User: The target is a transcriptional repressor from Mesoaciditogaceae.

Target sequence: MDKSPFRLTYQRKVILEELKNLGNHPTVDELYLSVKKRLPRISMSTVYRGLEVLSKNGFIKKLEPIDTQKRFDSNVNDHFHFYCTNSGKVEDVLMMDESELLKKIEAVEREIERSGAYEVKGYNLEFFGVCKKSKSKK

Starting binder: SRVERELRRILRKYIRKYLKVMGKEGMNFEVLQAHVSNGVPDEQAQDILNDLNQAVDQLEAKHGVSDSAMNRLIWRVGPEVFEEVAAEL

Advisor: All structures and binding outcomes here are computed predictions, not measurements.

User: Binder Asp57, in helix 3, forms salt bridges with target Arg7 and Arg12. Would you expect D57T to destabilise the complex?

Advisor: Yes, the complex is predicted to be greatly destabilised. No reliable binding arrangement emerges, perhaps because this sequence needs the negative charge to balance those arginines. The parent sequence stays.

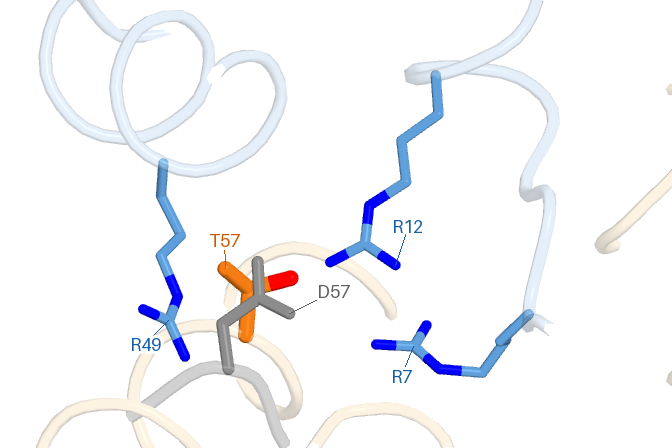
D57T beside target Arg7, Arg12 and Arg49, with the old side chain gray, the new one orange and target residues blue. Throughout, dashed lines are the polar contacts of just the one model drawn; the discussion ignores those that don't recur across predictions.

User: Binder Ala61, in helix 3, has no lasting target contact. Tell me whether the A61M mutant gains or loses affinity.

Advisor: It gains predicted affinity. Methionine reaches target Ser45 and Arg49, probably covering surface that alanine is too short to touch, and the binder's Val65 backbone gains a hydrogen bond to that arginine. A61M joins the parent sequence.

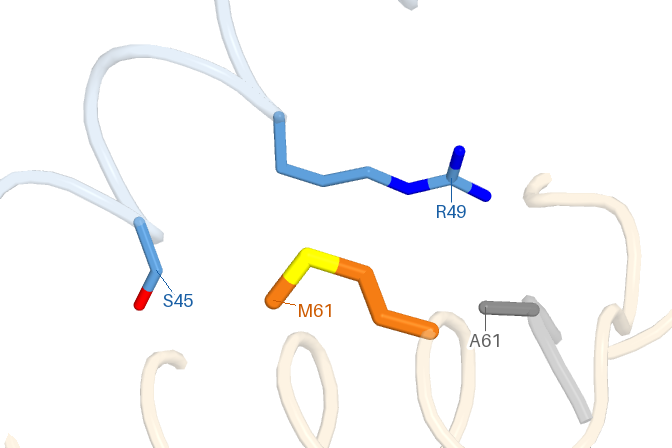
A61M with target Ser45 and Arg49.

User: Binder Asp67, in helix 4, pairs with target Arg7 and Arg12 and touches Val53. What happens to affinity with D67N?

Advisor: Predicted affinity falls. Asparagine keeps a hydrogen bond to the target's Arg7 backbone, but the salt bridges vanish and the binder shifts. Since the side chains are similar in size, charge probably matters here.

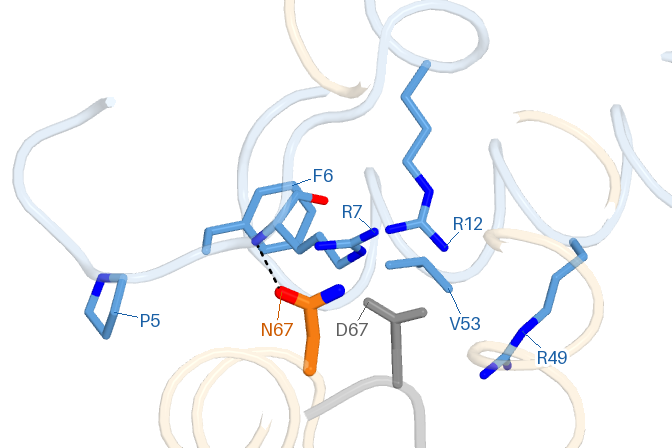
D67N with target Phe6, Arg7, Arg12 and Val53.

User: In helix 3, binder Asn53 contacts target Arg7 and Thr9, while binder Gln54 contacts target Gln11, Ser43 and Thr46. True or false: N53D+Q54E would boost affinity.

Advisor: False; modelled affinity stays about level, so neither is kept. The aspartate adds a salt bridge to target Arg7 and hydrogen bonds to Thr9 and Gln11; the glutamate bonds to target Ser43 and Thr46 but leaves Gln11. Their effects may offset each other.

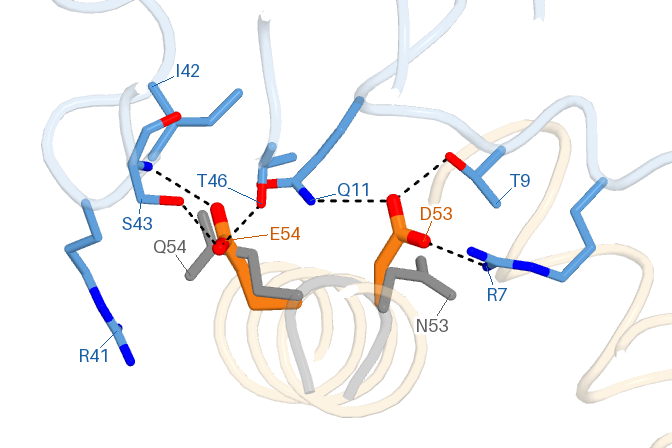
N53D+Q54E with target Arg7, Thr9, Gln11, Ser43 and Thr46.

User: Binder Val65, in a loop, hydrogen-bonds through its backbone to target Arg49. Can you explain how V65I affects recognition?

Advisor: Predicted recognition looks essentially the same. The bond persists, presumably because it does not involve the side chain. Valine stays.

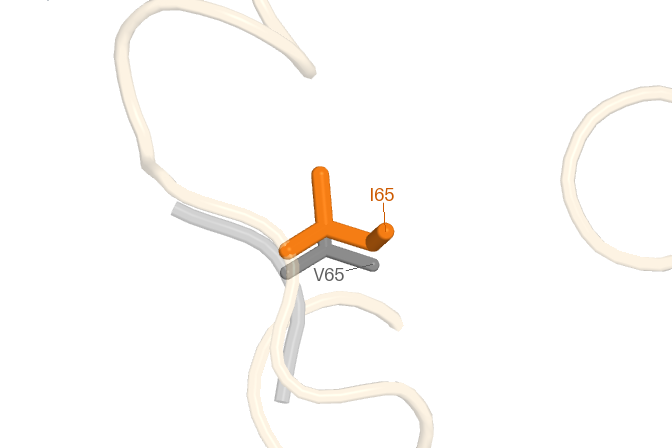
V65I, with no target residue near enough to show.

User: Binder Glu30, in helix 2, grazes target Met1, and binder Asp57 engages target Arg7, Arg12 and Arg49. How does E30D+D57F look for binding?

Advisor: Very poor; predicted binding deteriorates sharply, leaving no dependable pose. A bulky, uncharged ring among arginines is a plausible cause, though neither substitution is tested alone.

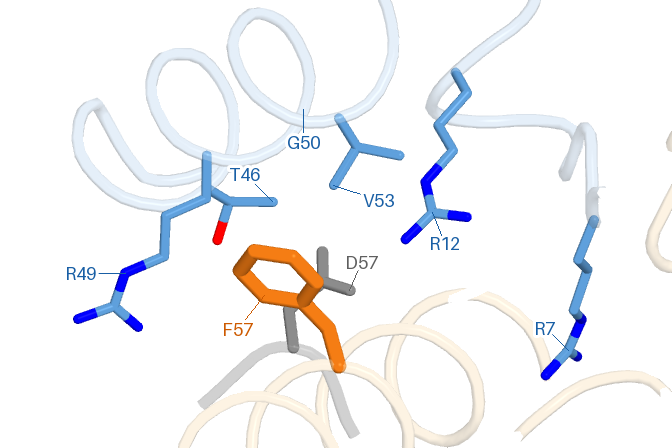
D57F with target Arg7, Arg12 and Arg49.

User: Binder Met61 rests against target Ser45 and Arg49. Would you expect M61F to destabilise the complex?

Advisor: Yes, severely, according to the prediction. Phenylalanine keeps target Arg49 but loses Ser45, and binder Ser37 loses its backbone bond to target Tyr10. The rigid ring probably fits less readily than flexible methionine.

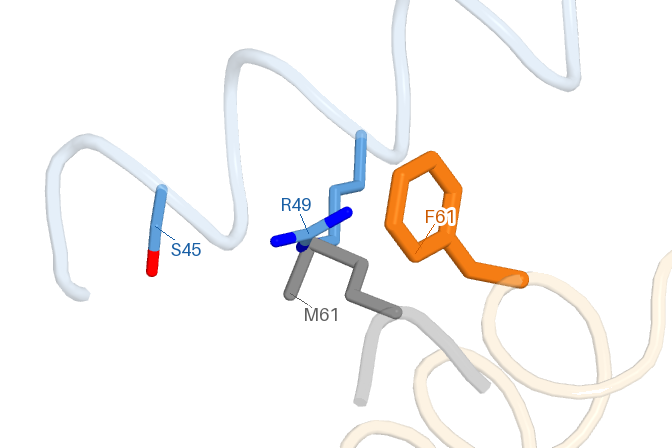
M61F with target Ser45 and Arg49.

User: Binder Asn53 hydrogen-bonds to target Arg7, and binder Trp75, in helix 4, leans on target Lys3. Tell me whether N53D+W75L gains or loses affinity.

Advisor: It gains computed affinity and becomes the parent sequence. Aspartate again pairs with target Arg7 and bonds to Thr9 and Gln11, while leucine makes no persistent contact. That polar network may explain the gain, but the substitutions are not separated.

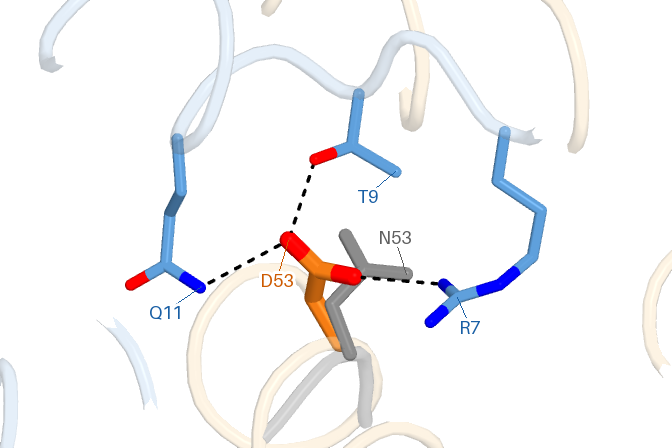
N53D with target Arg7, Thr9 and Gln11.

User: Binder Leu32, in helix 2, has no regular target partner. What happens to affinity with L32F?

Advisor: Predicted affinity holds steady. Phenylalanine finds no partner either, which probably explains the tolerance despite some contact changes elsewhere. Leucine stays.

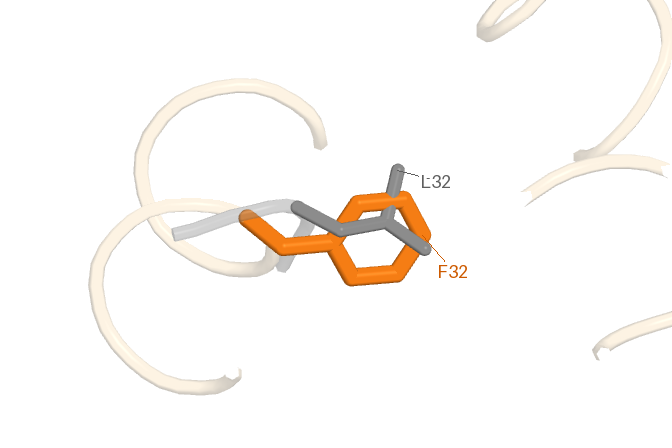
L32F, with no target residue within drawing range.

User: Binder Asp57 still bridges to target Arg7 and Arg12 and touches Arg49; binder Leu75 lacks a stable contact. True or false: D57T+L75W would boost affinity.

Advisor: True, predicted affinity goes up, and both enter the parent sequence. Threonine gives up the salt bridges but stays against target Arg49, and the restored tryptophan meets target Met1. This sequence differs from the first mutant only by A61M and N53D, so context matters: binder Asp53 may now supply the charge that position 57 once had to provide.

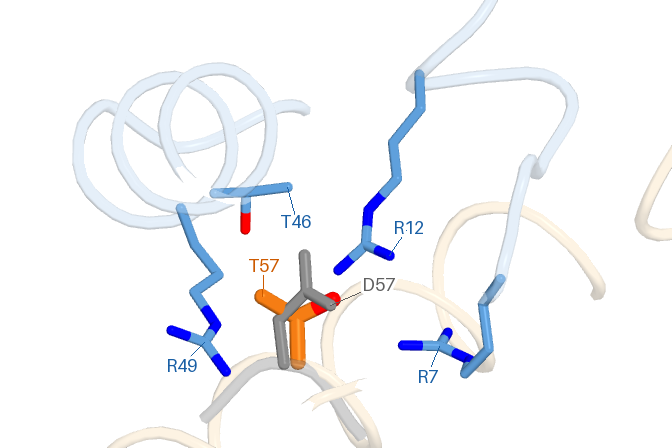
D57T with target Arg7, Arg12, Thr46 and Arg49.

User: In helix 3, binder Asp47 touches target Arg41, and binder Gln54 hydrogen-bonds to target Arg41, Ser43 and Thr46. I wonder how D47T+Q54I affects recognition.

Advisor: Modelled recognition suffers badly. Threonine only brushes target Arg41, and isoleucine lies against it without any of glutamine's hydrogen bonds. Losing those is a likely cost, although either substitution could contribute.

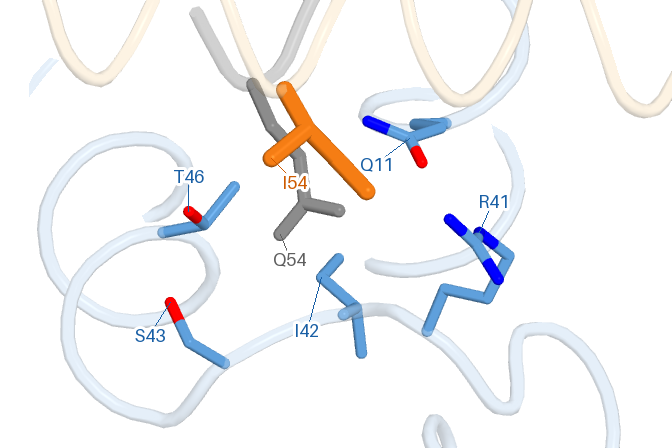
Q54I with target Arg41, Ile42, Ser43 and Thr46.

User: Binder Gln54 holds that network, while binder Asn71, in helix 4, bonds to the target's Ser4 backbone and touches Arg7. How does Q54Y+N71W look for binding?

Advisor: Poor; predicted binding deteriorates greatly. Tryptophan adds contacts with target Lys3 and Pro5, but tyrosine merely rests on target Thr46, and binder Ser37 loses bonds to target Leu8, Tyr10 and Lys13. The added bulk may disturb how the binder sits.

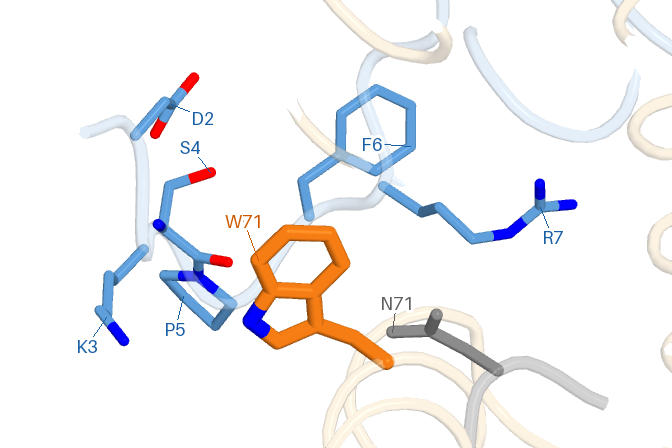
N71W with target Lys3, Ser4, Pro5 and Arg7.

User: Binder Asn50, in helix 3, lies against target Gln11 and bonds to it through the binder backbone. Would you expect N50Q to destabilise the complex?

Advisor: Yes, destabilisation is predicted. Glutamine bonds to target Gln11 and reaches Leu39, but binder Ser37 loses bonds to target Leu8 and Lys13. The longer side chain may nudge that neighbouring patch out of alignment.

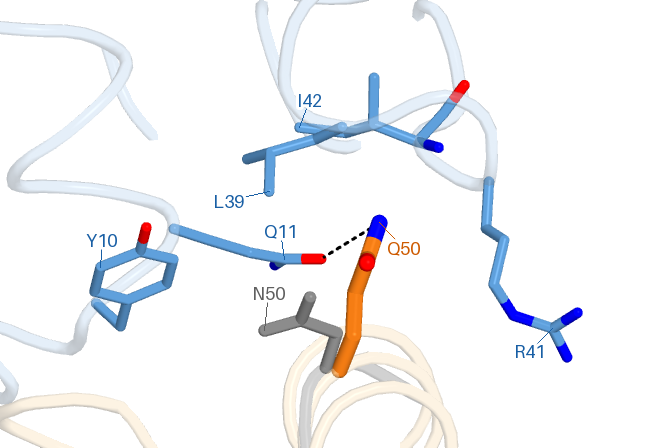
N50Q with target Gln11 and Leu39.

User: Binder Asp53 engages target Arg7, Thr9 and Gln11; binder Glu60, also in helix 3, pairs with target Arg7, Arg12 and Arg49. Does D53S+E60R gain or lose affinity?

Advisor: It loses a great deal of predicted affinity, and no convincing complex forms. Removing one negative charge and reversing another probably leaves the target's arginines uncompensated and adds repulsion.

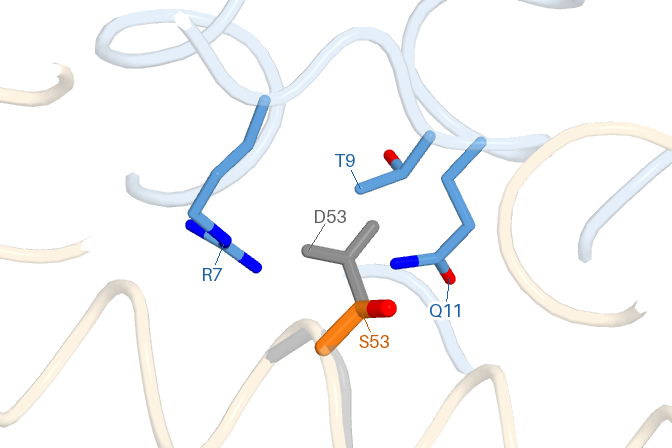
D53S, overlaid on the parent sequence's pose, with target Arg7, Thr9 and Gln11.

User: Binder Met61 still spans target Ser45 and Arg49. What happens to affinity with M61E?

Advisor: Computed affinity falls. Glutamate touches target Arg49 without forming a salt bridge and loses Ser45. This spot seems to suit flexible, nonpolar packing better than extra charge.

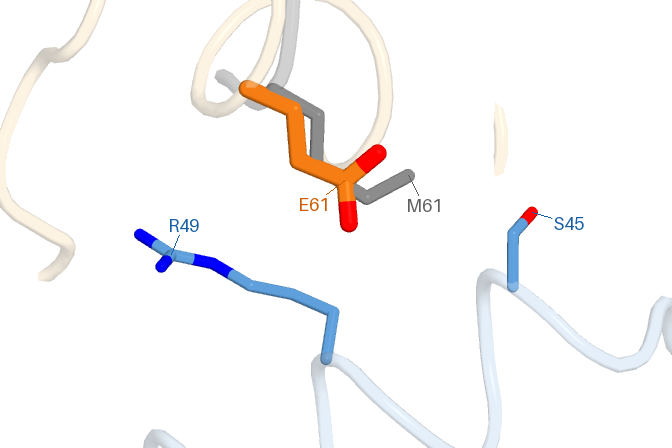
M61E with target Ser45 and Arg49.

User: Binder Asp67 retains its salt bridges to target Arg7 and Arg12. True or false: D67P would boost affinity.

Advisor: False; predicted affinity drops steeply. Proline touches only target Val53. Unlike asparagine, it also forfeits the bond to the target's Arg7 backbone, which may help explain such a large loss.

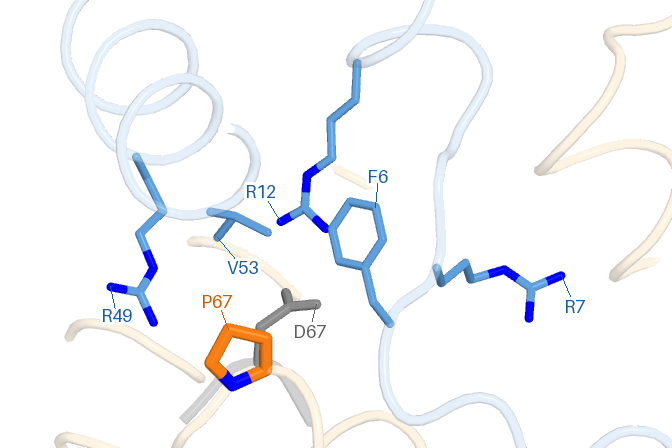
D67P with target Arg7, Arg12 and Val53.

User: Binder Asp51, in helix 3, pairs with target Arg41, and binder Ser66, in a loop, skims target Arg49. Help me understand the effect of D51E+S66D on recognition.

Advisor: Predicted recognition is much the same, so neither is kept. Glutamate preserves the salt bridge, and aspartate adds one to target Lys56. The contacts do not explain why this brings no benefit.

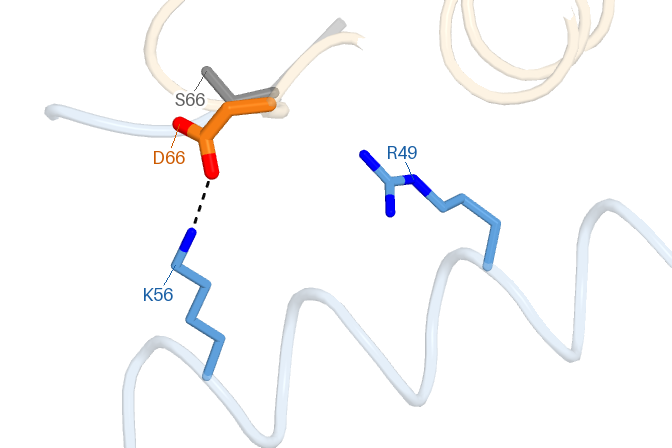
S66D with target Arg49 and Lys56.

User: Binder Asn50 contacts target Gln11, and binder Asn71 contacts target Ser4 and Arg7. How does N50T+N71E look for binding?

Advisor: Poor; modelled binding is far weaker. Threonine still bonds to target Gln11, but glutamate loses the target's Ser4 backbone and meets Arg7 without a salt bridge. Binder Ser37 also lets go of target Leu8, so several losses may combine.

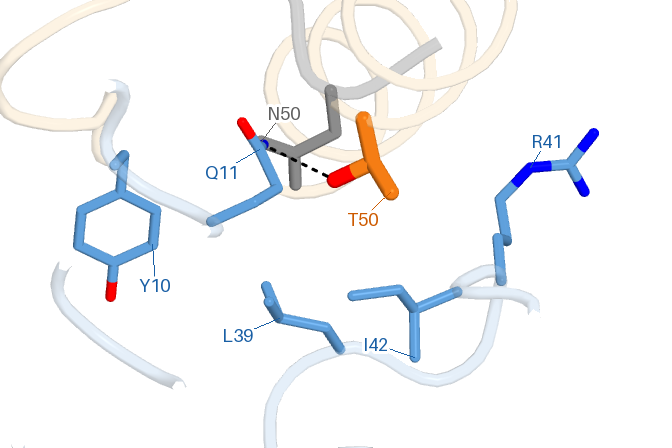
N50T with target Tyr10, Gln11 and Leu39.

User: Binder Gln46, in helix 3, sits against target Tyr10. Would you expect Q46N to destabilise the complex?

Advisor: No, predicted stability stays about the same. The shorter asparagine loses that contact, suggesting it contributes little. Glutamine stays.

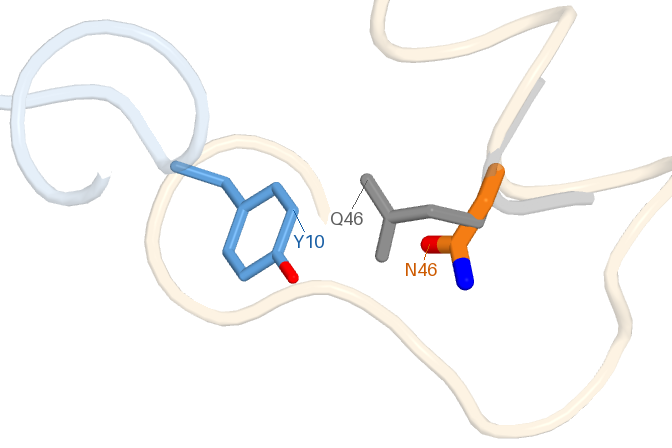
Q46N with target Tyr10.

User: Which sequence comes out best overall?

Advisor: The one carrying N53D+D57T+A61M, predicted to bind far better than the start: SRVERELRRILRKYIRKYLKVMGKEGMNFEVLQAHVSNGVPDEQAQDILNDLDQAVTQLEMKHGVSDSAMNRLIWRVGPEVFEEVAAEL

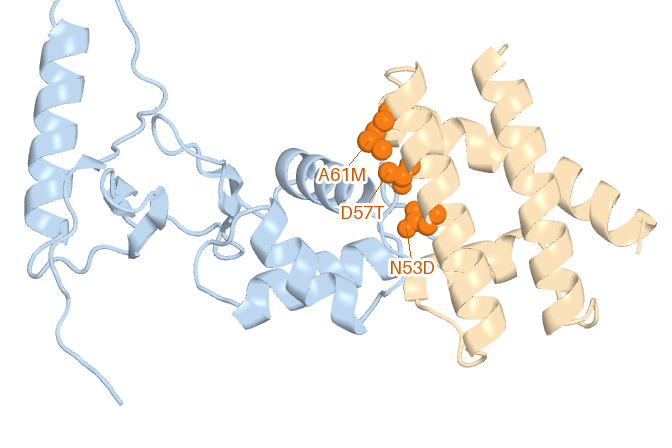
The final complex, with the target pale blue, the binder pale orange and the N53D, D57T and A61M side chains as orange spheres.

User: What does this target want from a binder?

Advisor: The predictions favour acidic side chains at binder positions 53, 60 and 67, facing the target's cluster of Arg7, Arg12 and Arg49. Flexible methionine does best at binder position 61, and threonine suits 57 in the sequence that also has Asp53 and Met61.

They also favour keeping the hydrogen bonds of binder Ser37, Asn50, Gln54 and Asn71, although Ser37 is never substituted and the last two change only in pairs. They disfavour removing the charge at binder position 67, phenylalanine or glutamate at 61, and glutamine at 50. Paired mutants further caution against arginine at 60 and bulky hydrophobic residues at 54, 57 or 71.